The binder covers a helical stretch of a SnoaL-like domain-containing protein from Pseudomonadota, along with a neighboring loop and the face of several strands. This surface mixes aromatic and aliphatic side chains with acidic groups and lysines. The binder is a nanobody, and residues are numbered sequentially along each chain rather than by an antibody scheme. All structures and binding effects described here are computed, not measured.

Target sequence: MNVIKKRFLVGFCLLSITSIVAAKDLTPRNLTQEEENRALVINFYDNFFNKHQVDVATKTLAEDYKQHNPYVPDGRSPAITYFEGFFKENPQSSAKIIRSSVDGDIVWLHVHSKVNNDDLGKAVVDIFRVKDGKIVEHWDVIQNVPEHAENSNTMF

Starting nanobody: QVQLQESGGGLVQAGGSLRLSCAASGTTLSRNTVGWYRQAPGKERELVAGIYSNGSTSYADSVKGRFTISRDNAKNTVYLQMNSLKPEDTAVYYCAVFRPVGDNYRQFNAYWGQGTQVTVSS

A model of the two together, with the target as the first chain:
């Protein structure tokens, strides 16, 4: 005897709306492949721009590699010819790799480029895509090194 | 506007000679890198010879000692003298000029001629 009223426990389910920021990296990274891509680009870059061995491009650049600098044509043949002439006229030309990074098939180089030993030069970010052991794409961003700077830290 | 016109191609027997010409307007060839390229059917276009603003030259190994690149600055014309021609020299030959963009050597324009056919019969 004596009815005890059933109490409904109303639980508020906290709906955590995790925004689907698209987890665009659902595929695990292949760190071994990334280091191979970085090493391929560094080896090509040093041989081409520092040792002036333009023939390395016949092995490493895709014939029809895509160029994203609006002032440089597509394809390896124009690049080989132009830079062969440039390096013959400027034997001290250099492009020192300051640091590098890789993310998947994209390799990033931070570079100090100089026409000769007396040149203040340019700060360059060179960006490369690697596919099947070849460079297939290139981007860059280029900024002049000024004579006068507002700080003493350099661009490198 | 830069224009390049090749001439001097044709049919020749093996061991023969041809002289190709590349006449330019809208640019000064002596101030730029100039290259002769060739493309055989089904092959990539390849550099054959180059002449640079300082007058130095370079050649593909396959043509050294047989081909000579030269320049006539008064005529704004670059030549390719081709001697001891072989059937494997059969290709379309292109003249190209590579000009830096402003003072930035990492940037350049490429200008190409229409090409001239060279056919070497055995």
């Amino acid at each position: 005897m004596n009815v005890i009223k059933k109490r409904f426990l109303v639980g508020f389910c906290l709906l955590s709306i995790t925004s689907i920021v698209a987890a665009k990296d659902l595929t695990p990274r292949n760190l071994t492949q990334e280091e191979e891509n970085r090493a391929l680009v560094i080896n090509f870059y040093d041989n081409f721009f520092n040792k002036h061995q333009v023939d390395v491009a016949t092995k490493t650049l895709a014939e029809d590699y895509k160029q994203h600098n609006p002032y440089v044509p597509d394809g390896r043949s124009p690049a080989i010819t132009y830079f062969e002439g440039f390096f013959k006229e400027n034997p001290q030309s250099s492009a020192k790799i300051i640091r590098s990074s890789v993310d998947g098939d994209i390799v990033w180089l931070h570079v100090h480029s100089k026409v000769n030993n007396d040149d203040l030069g340019k700060a360059v970010v060179d960006i490369f895509r690697v596919k099947d052991g070849k460079i297939v794409e290139h981007w860059d961003v280029i900024q002049n090194v000024p004579e006068h700077a507002e700080n003493s830290n350099t661009m490198f | 506007q830069v224009q390049l016109q090749e001439s001097g191609g044709g049919l020749v027997q093996a061991g023969g000679s041809l002289r190709l010409s590349c006449a330019a307007s809208g640019t000064t060839l002596s101030r730029n890198t100039v290259g002769w390229y060739r493309q055989a059917p089904g092959k990539e276009r390849e550099l054959v010879a180059g002449i640079y603003s300082n007058g130095s030259t370079s050649y593909a190994d396959s043509v050294k000692g047989r081909f000579t690149i030269s320049r006539d600055n008064a005529k704004n014309t670059v030549y390719l003298q081709m001697n001891s021609l072989k059937p494997e020299d059969t290709a379309v030959y292109y003249c190209a000029v590579f000009r830096p963009v402003g003072d930035n050597y990492r940037q350049f324009n490429a200008y190409w001629g229409q090409g001239t056919q060279v056919t070497v019969s055995s």

In the starting model, the nanobody's CDR3 lies across target Tyr71 and Tyr82 and reaches the strands. CDR2 meets the helix from target Glu84 to Glu89, and framework Tyr37 hydrogen-bonds to target Ser77 and Thr81. This design is the initial running best. Substitutions are always in the binder, and the residues they touch belong to the target.

The first candidate has threonine in place of Ser53, which hydrogen-bonds to Glu89 from CDR2, and histidine in place of Phe98, which rests on Pro78, Thr81 and Tyr82 from CDR3. The pair is strongly disfavored by the calculation. No reliable binding arrangement emerges; a more polar ring may suit the patch poorly, but either substitution could be responsible.

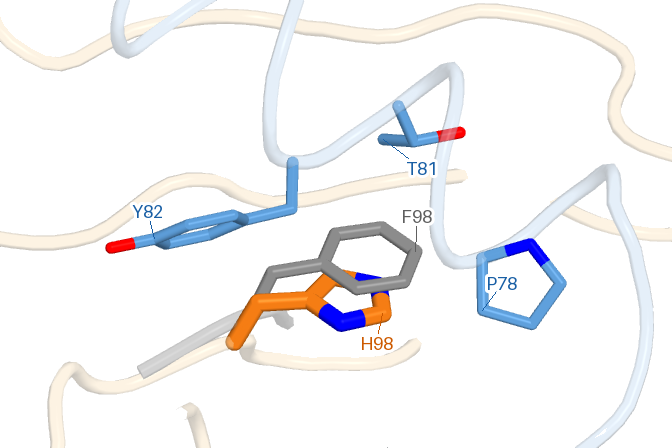
Histidine in place of Phe98 near target Pro78, Thr81 and Tyr82, with the old side chain gray, the new one orange and target residues blue. Only one of the repeated predictions is pictured each time, with dashes for its possible hydrogen bonds; the text follows the consensus of the predictions, so the two can differ.

Next come lysine in place of Tyr52 in CDR2 and tryptophan in place of Tyr105 in CDR3. Tyr52 lies along Glu84, Gly85 and Lys88. Tyr105 touches Phe83, Phe86 and Val115, and hydrogen-bonds to Ser113 and, through its backbone, Tyr82. This candidate comes out far behind in the prediction. It cannot be placed with confidence, perhaps because tryptophan fits poorly or lysine is repelled by target Lys88.

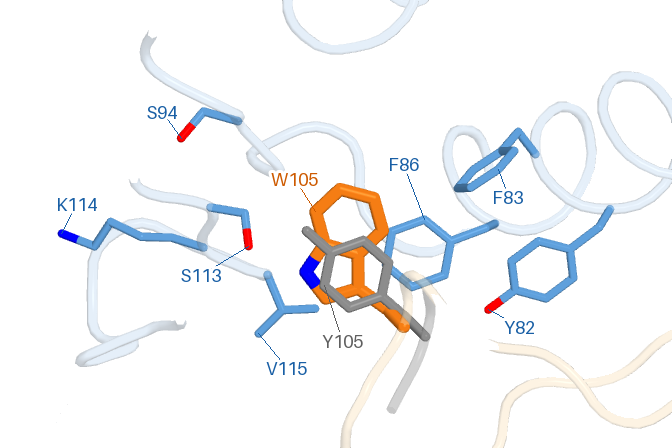
Tryptophan in place of Tyr105 near target Phe83, Phe86 and Ser113.

Alanine in place of Asn54, a CDR2 contact with Glu89, is paired with threonine in place of Tyr105, the ring against Phe83 and Phe86. The combination is computed to be unfavorable. Ala54 still touches Glu89 and bonds to it through the backbone. Thr105 keeps Tyr82 and Phe86 but loses Phe83, Val115 and Ser113, suggesting that it is too short to fill the pocket.

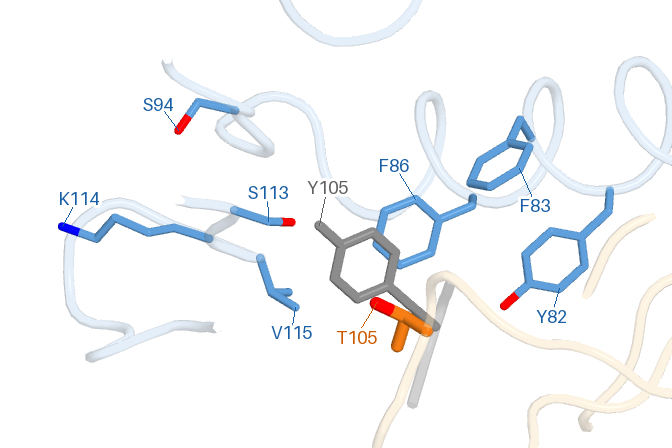
Threonine in place of Tyr105 near target Phe83, Phe86 and Val115.

Another candidate puts glutamate in place of Tyr52, beside Glu84, and arginine in place of Tyr105, among the target's phenylalanines. It is expected to reduce affinity greatly. The model gives no dependable contacts, though an acid beside an acid and a charge in a nonpolar pocket are both plausible costs.

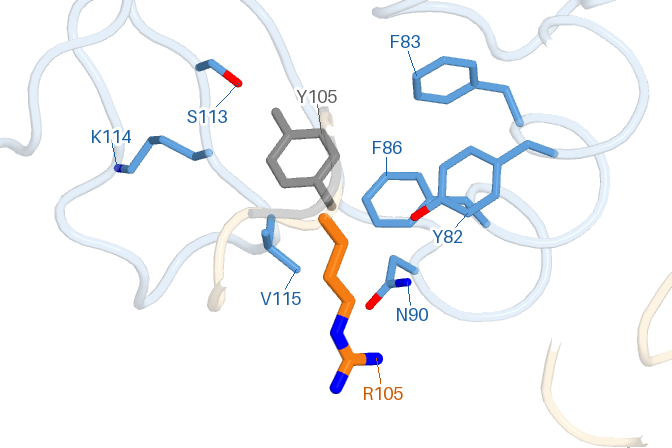
Arginine in place of Tyr105 near target Tyr82, Phe83 and Phe86.

Within CDR3, arginine in place of Val101 accompanies tyrosine in place of Arg106. Val101 touches Tyr71, while Arg106 forms a salt bridge with Asp126, hydrogen-bonds to Tyr45 and lies against Val124 and Ile142. The calculation disfavors the pair. Arg101 retains Tyr71, but Tyr106 trades the arginine's partners for Phe49, Phe83, Ser113 and a bond to Ser93, and binder Tyr105 loses Phe83 and Ser113. The missing salt bridge and competition between the tyrosines probably both matter.

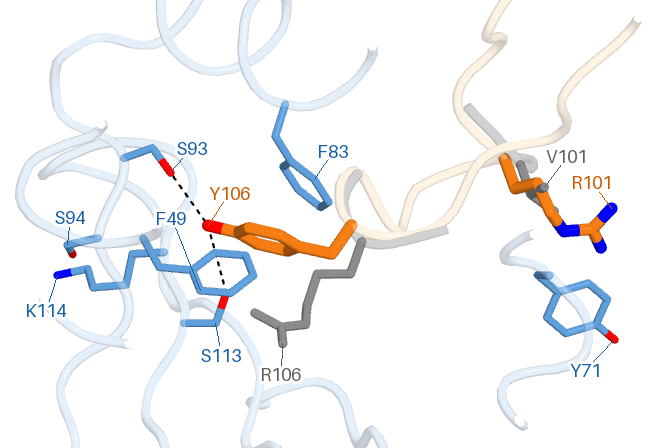
Tyrosine in place of Arg106 and arginine in place of Val101, with target Phe49, Tyr71 and Phe83.

Tyrosine in place of Phe98, on the Pro78 patch, comes with leucine in place of Gln107, a CDR3 residue that hydrogen-bonds to Asn69 and touches Tyr71 and Val72. The result is computed to be highly unfavorable, and the complex is uncertain. Leucine cannot supply a side-chain hydrogen bond, which may contribute.

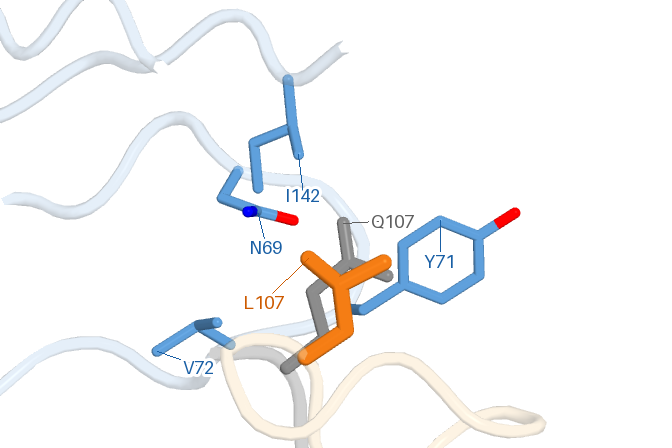
Leucine in place of Gln107 near target Asn69, Tyr71 and Val72.

The following candidate carries leucine in place of Pro100 and valine in place of Phe108, both in CDR3. Pro100 touches Tyr82; Phe108 sits among Val72, Pro73, Pro78, Ala79 and Tyr82, its backbone bonded to that of Tyr71. The prediction puts it far behind, without a convincing docked position. Valine may leave much of the ring's space empty.

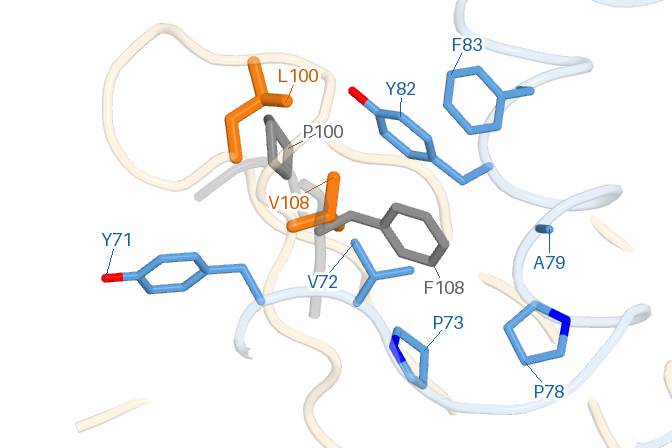
Valine in place of Phe108 and leucine in place of Pro100, with target Pro73, Pro78 and Tyr82.

Valine in place of Phe98, against Pro78, Thr81 and Tyr82, is tried with tyrosine in place of Asn104, a CDR3 contact with Lys122. This comes out about level in the prediction and is not carried forward. Val98 loses Pro78, while Tyr104 adds Val124 and Ile142, which binder Arg106 gives up. Binder Asp103 also gains a salt bridge to Lys122, so gains and losses may cancel.

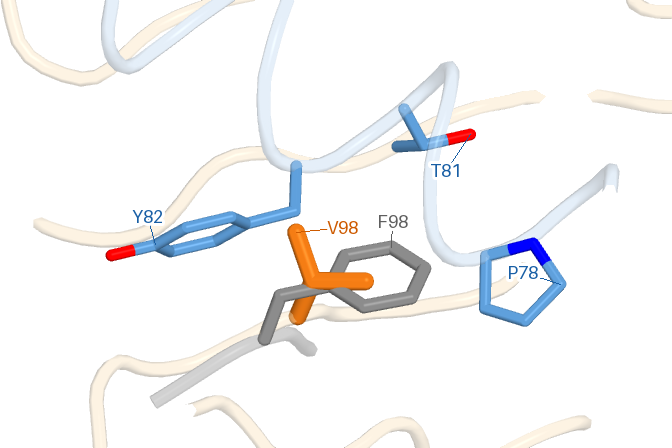
Valine in place of Phe98 near target Pro78, Thr81 and Tyr82.

Isoleucine in place of Tyr52, along Glu84, Gly85 and Lys88, joins glutamine in place of Asn104, beside Lys122. Together they are expected to reduce affinity sharply. Ile52 loses Glu84, Gln104 only grazes Lys122, Ile142 and Asn144, and binder Tyr105 leaves Phe83 while gaining a bond to the Lys114 backbone. Looser packing in both loops is a likely cause.

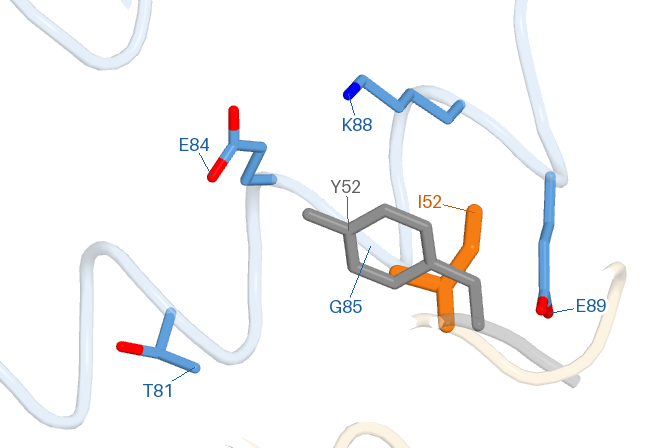
Isoleucine in place of Tyr52 near target Glu84, Gly85 and Lys88.

Tyrosine in place of Ser58, a CDR2 residue just brushing Glu84, is combined with tyrosine in place of Val101, against Tyr71. The calculation strongly disfavors this candidate. Neither ring finds a new partner, and binder Tyr105 loses Phe83, but these small changes do not explain so large a drop.

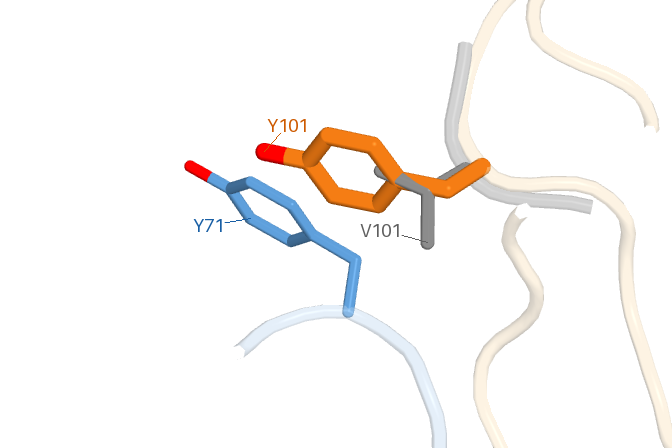
Tyrosine in place of Val101 beside target Tyr71.

Serine in place of Tyr52, on the helix at Gly85, is paired with tyrosine in place of Gln107, the hydrogen-bond partner of Asn69. The pair comes out far behind in the prediction. With no trustworthy complex, lost helix coverage and crowding at the target loop remain conjectures.

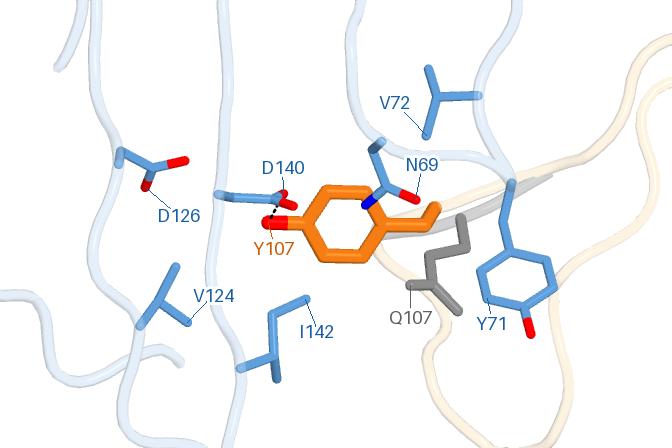
Tyrosine in place of Gln107 near target Asn69, Tyr71 and Val72.

Glycine in place of Pro100, on Tyr82, accompanies glutamate in place of Phe108, between Pro73 and Pro78. This is computed to be very unfavorable, and the binder's position is unresolved. Glycine may loosen the loop, while glutamate would bring a charge to a largely nonpolar site.

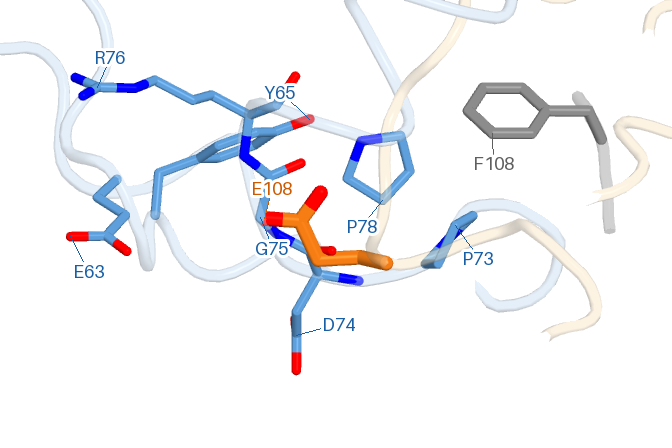
Glutamate in place of Phe108, laid onto the earlier design's pose near target Pro73, Asp74 and Pro78.

The same positions then receive arginine in place of Pro100, on Tyr82, and tyrosine in place of Phe108, against Ala79 and the nearby prolines. The pair is favored by the calculation and becomes the running best. Arg100 keeps Tyr82. Tyr108 preserves most of the ring packing and the Tyr71 backbone bond, and adds a hydrogen bond to the Ala79 backbone. Binder Asp103 gains a salt bridge to Lys122. Keeping the ring while adding a polar contact plausibly helps, although neither substitution is tested alone.

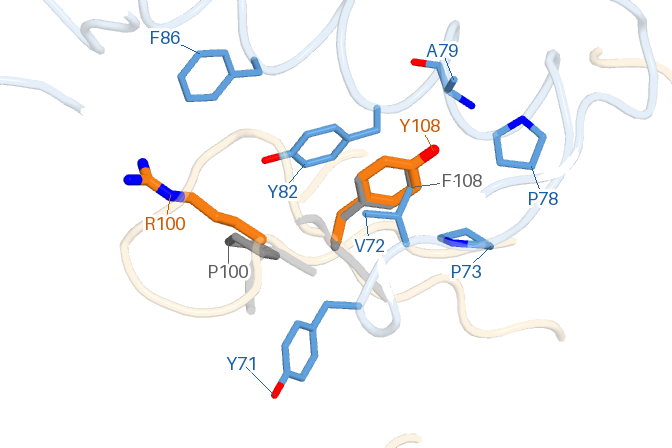
Tyrosine in place of Phe108 and arginine in place of Pro100, with target Pro73, Ala79 and Tyr82.

On that background come leucine in place of Tyr52, which now hydrogen-bonds to Glu84, and histidine in place of Ser53, which bonds to Glu89 through both backbone and side chain. They are expected to reduce affinity greatly. Leu52 keeps the helix packing without the Glu84 bond. His53 still bonds to Glu89, but the backbone bonds from binder positions 53 and 54 disappear. Packing alone seems a poor replacement for these polar contacts.

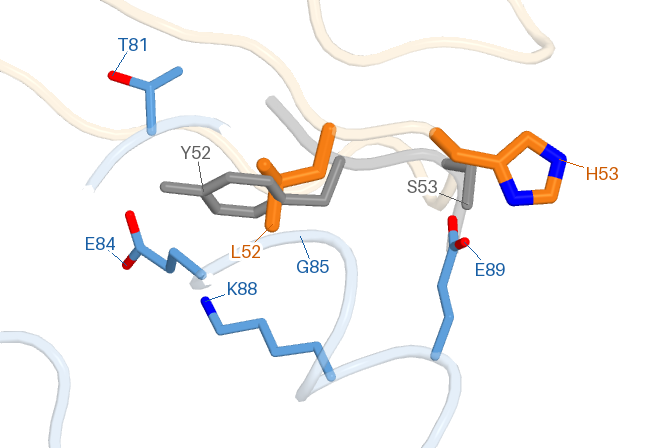
Leucine in place of Tyr52 and histidine in place of Ser53, with target Glu84, Lys88 and Glu89.

Histidine in place of Tyr52, bonded to Glu84, is tried with arginine in place of Ser58, which scarcely reaches that residue. This candidate comes out ahead in the prediction, and both substitutions are kept. His52 retains the hydrogen bond and helix packing, while Arg58 forms salt bridges with Asp55 and Glu84. A long, positive side chain probably complements this acidic patch in a way that serine and tyrosine cannot, though histidine may share the credit.

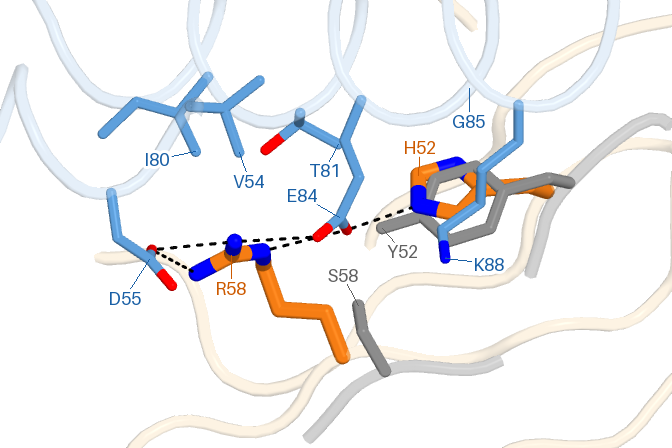
Histidine in place of Tyr52 and arginine in place of Ser58, with target Asp55, Glu84 and Lys88.

Serine in place of Thr33, a CDR1 contact with Thr81, comes with tyrosine in place of Asn104, against Lys122. The pair is expected to enhance affinity and joins the running best. Ser33 keeps Thr81, and Tyr104 spreads over Lys122, Val124 and Ile142. Binder His52 now also touches Thr81, and binder Arg106 reaches Phe83. Wider coverage of the strands is a likely benefit, which Val98 may have offset earlier, but a contribution from serine cannot be excluded.

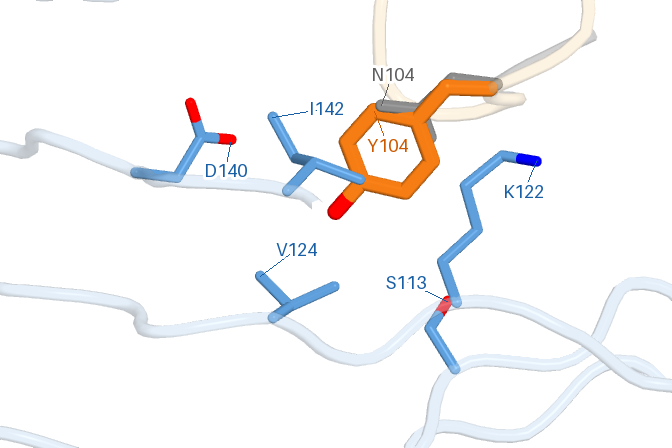
Tyrosine in place of Asn104 near target Lys122, Val124 and Ile142.

The best design overall carries Ser33, His52, Arg58, Arg100, Tyr104 and Tyr108. It comes out far ahead of the starting nanobody in the prediction, with a confidently modelled interface.

Final nanobody: QVQLQESGGGLVQAGGSLRLSCAASGTTLSRNSVGWYRQAPGKERELVAGIHSNGSTRYADSVKGRFTISRDNAKNTVYLQMNSLKPEDTAVYYCAVFRRVGDYYRQYNAYWGQGTQVTVSS

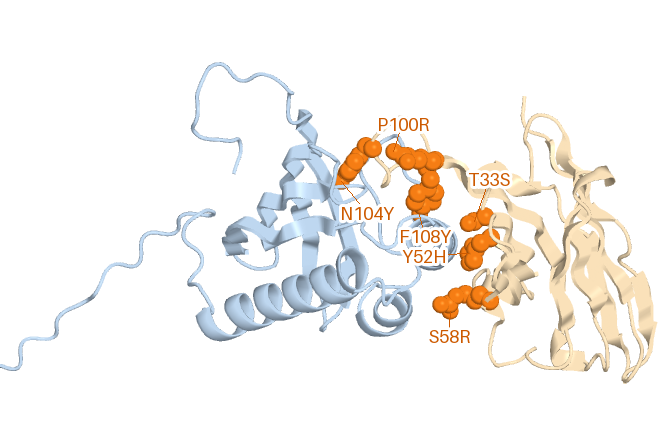
The whole final complex, with the target pale blue, the binder pale orange and side chains that differ from the start as orange spheres.

The predictions favor a CDR3 that covers the target's nonpolar patches with aromatic rings: Phe98 on Pro78 and Tyr82, Tyr104 on Val124 and Ile142, Tyr105 on Phe83 and Phe86, and Tyr108 between the prolines with a bond to Ala79. Polar anchors accompany them, with binder Arg106 paired to Asp126, Gln107 to Asn69 and Asp103 to Lys122. Binder position 100 accepts arginine, at least alongside Tyr108.

Along the helix, the predictions favor partners for the target's acids: a hydrogen-bonding ring at binder position 52 for Glu84, serine at 53 for Glu89, and arginine at 58 for Asp55 and Glu84. Framework Tyr37 keeps its bonds to Ser77 and Thr81. The calculation disfavors candidates that remove the ring at binder position 52 or 108, put a more polar ring at 98, or replace Ser53, Val101, Tyr105, Arg106 or Gln107. Because every candidate changes a pair of residues, these preferences at individual positions remain inferences.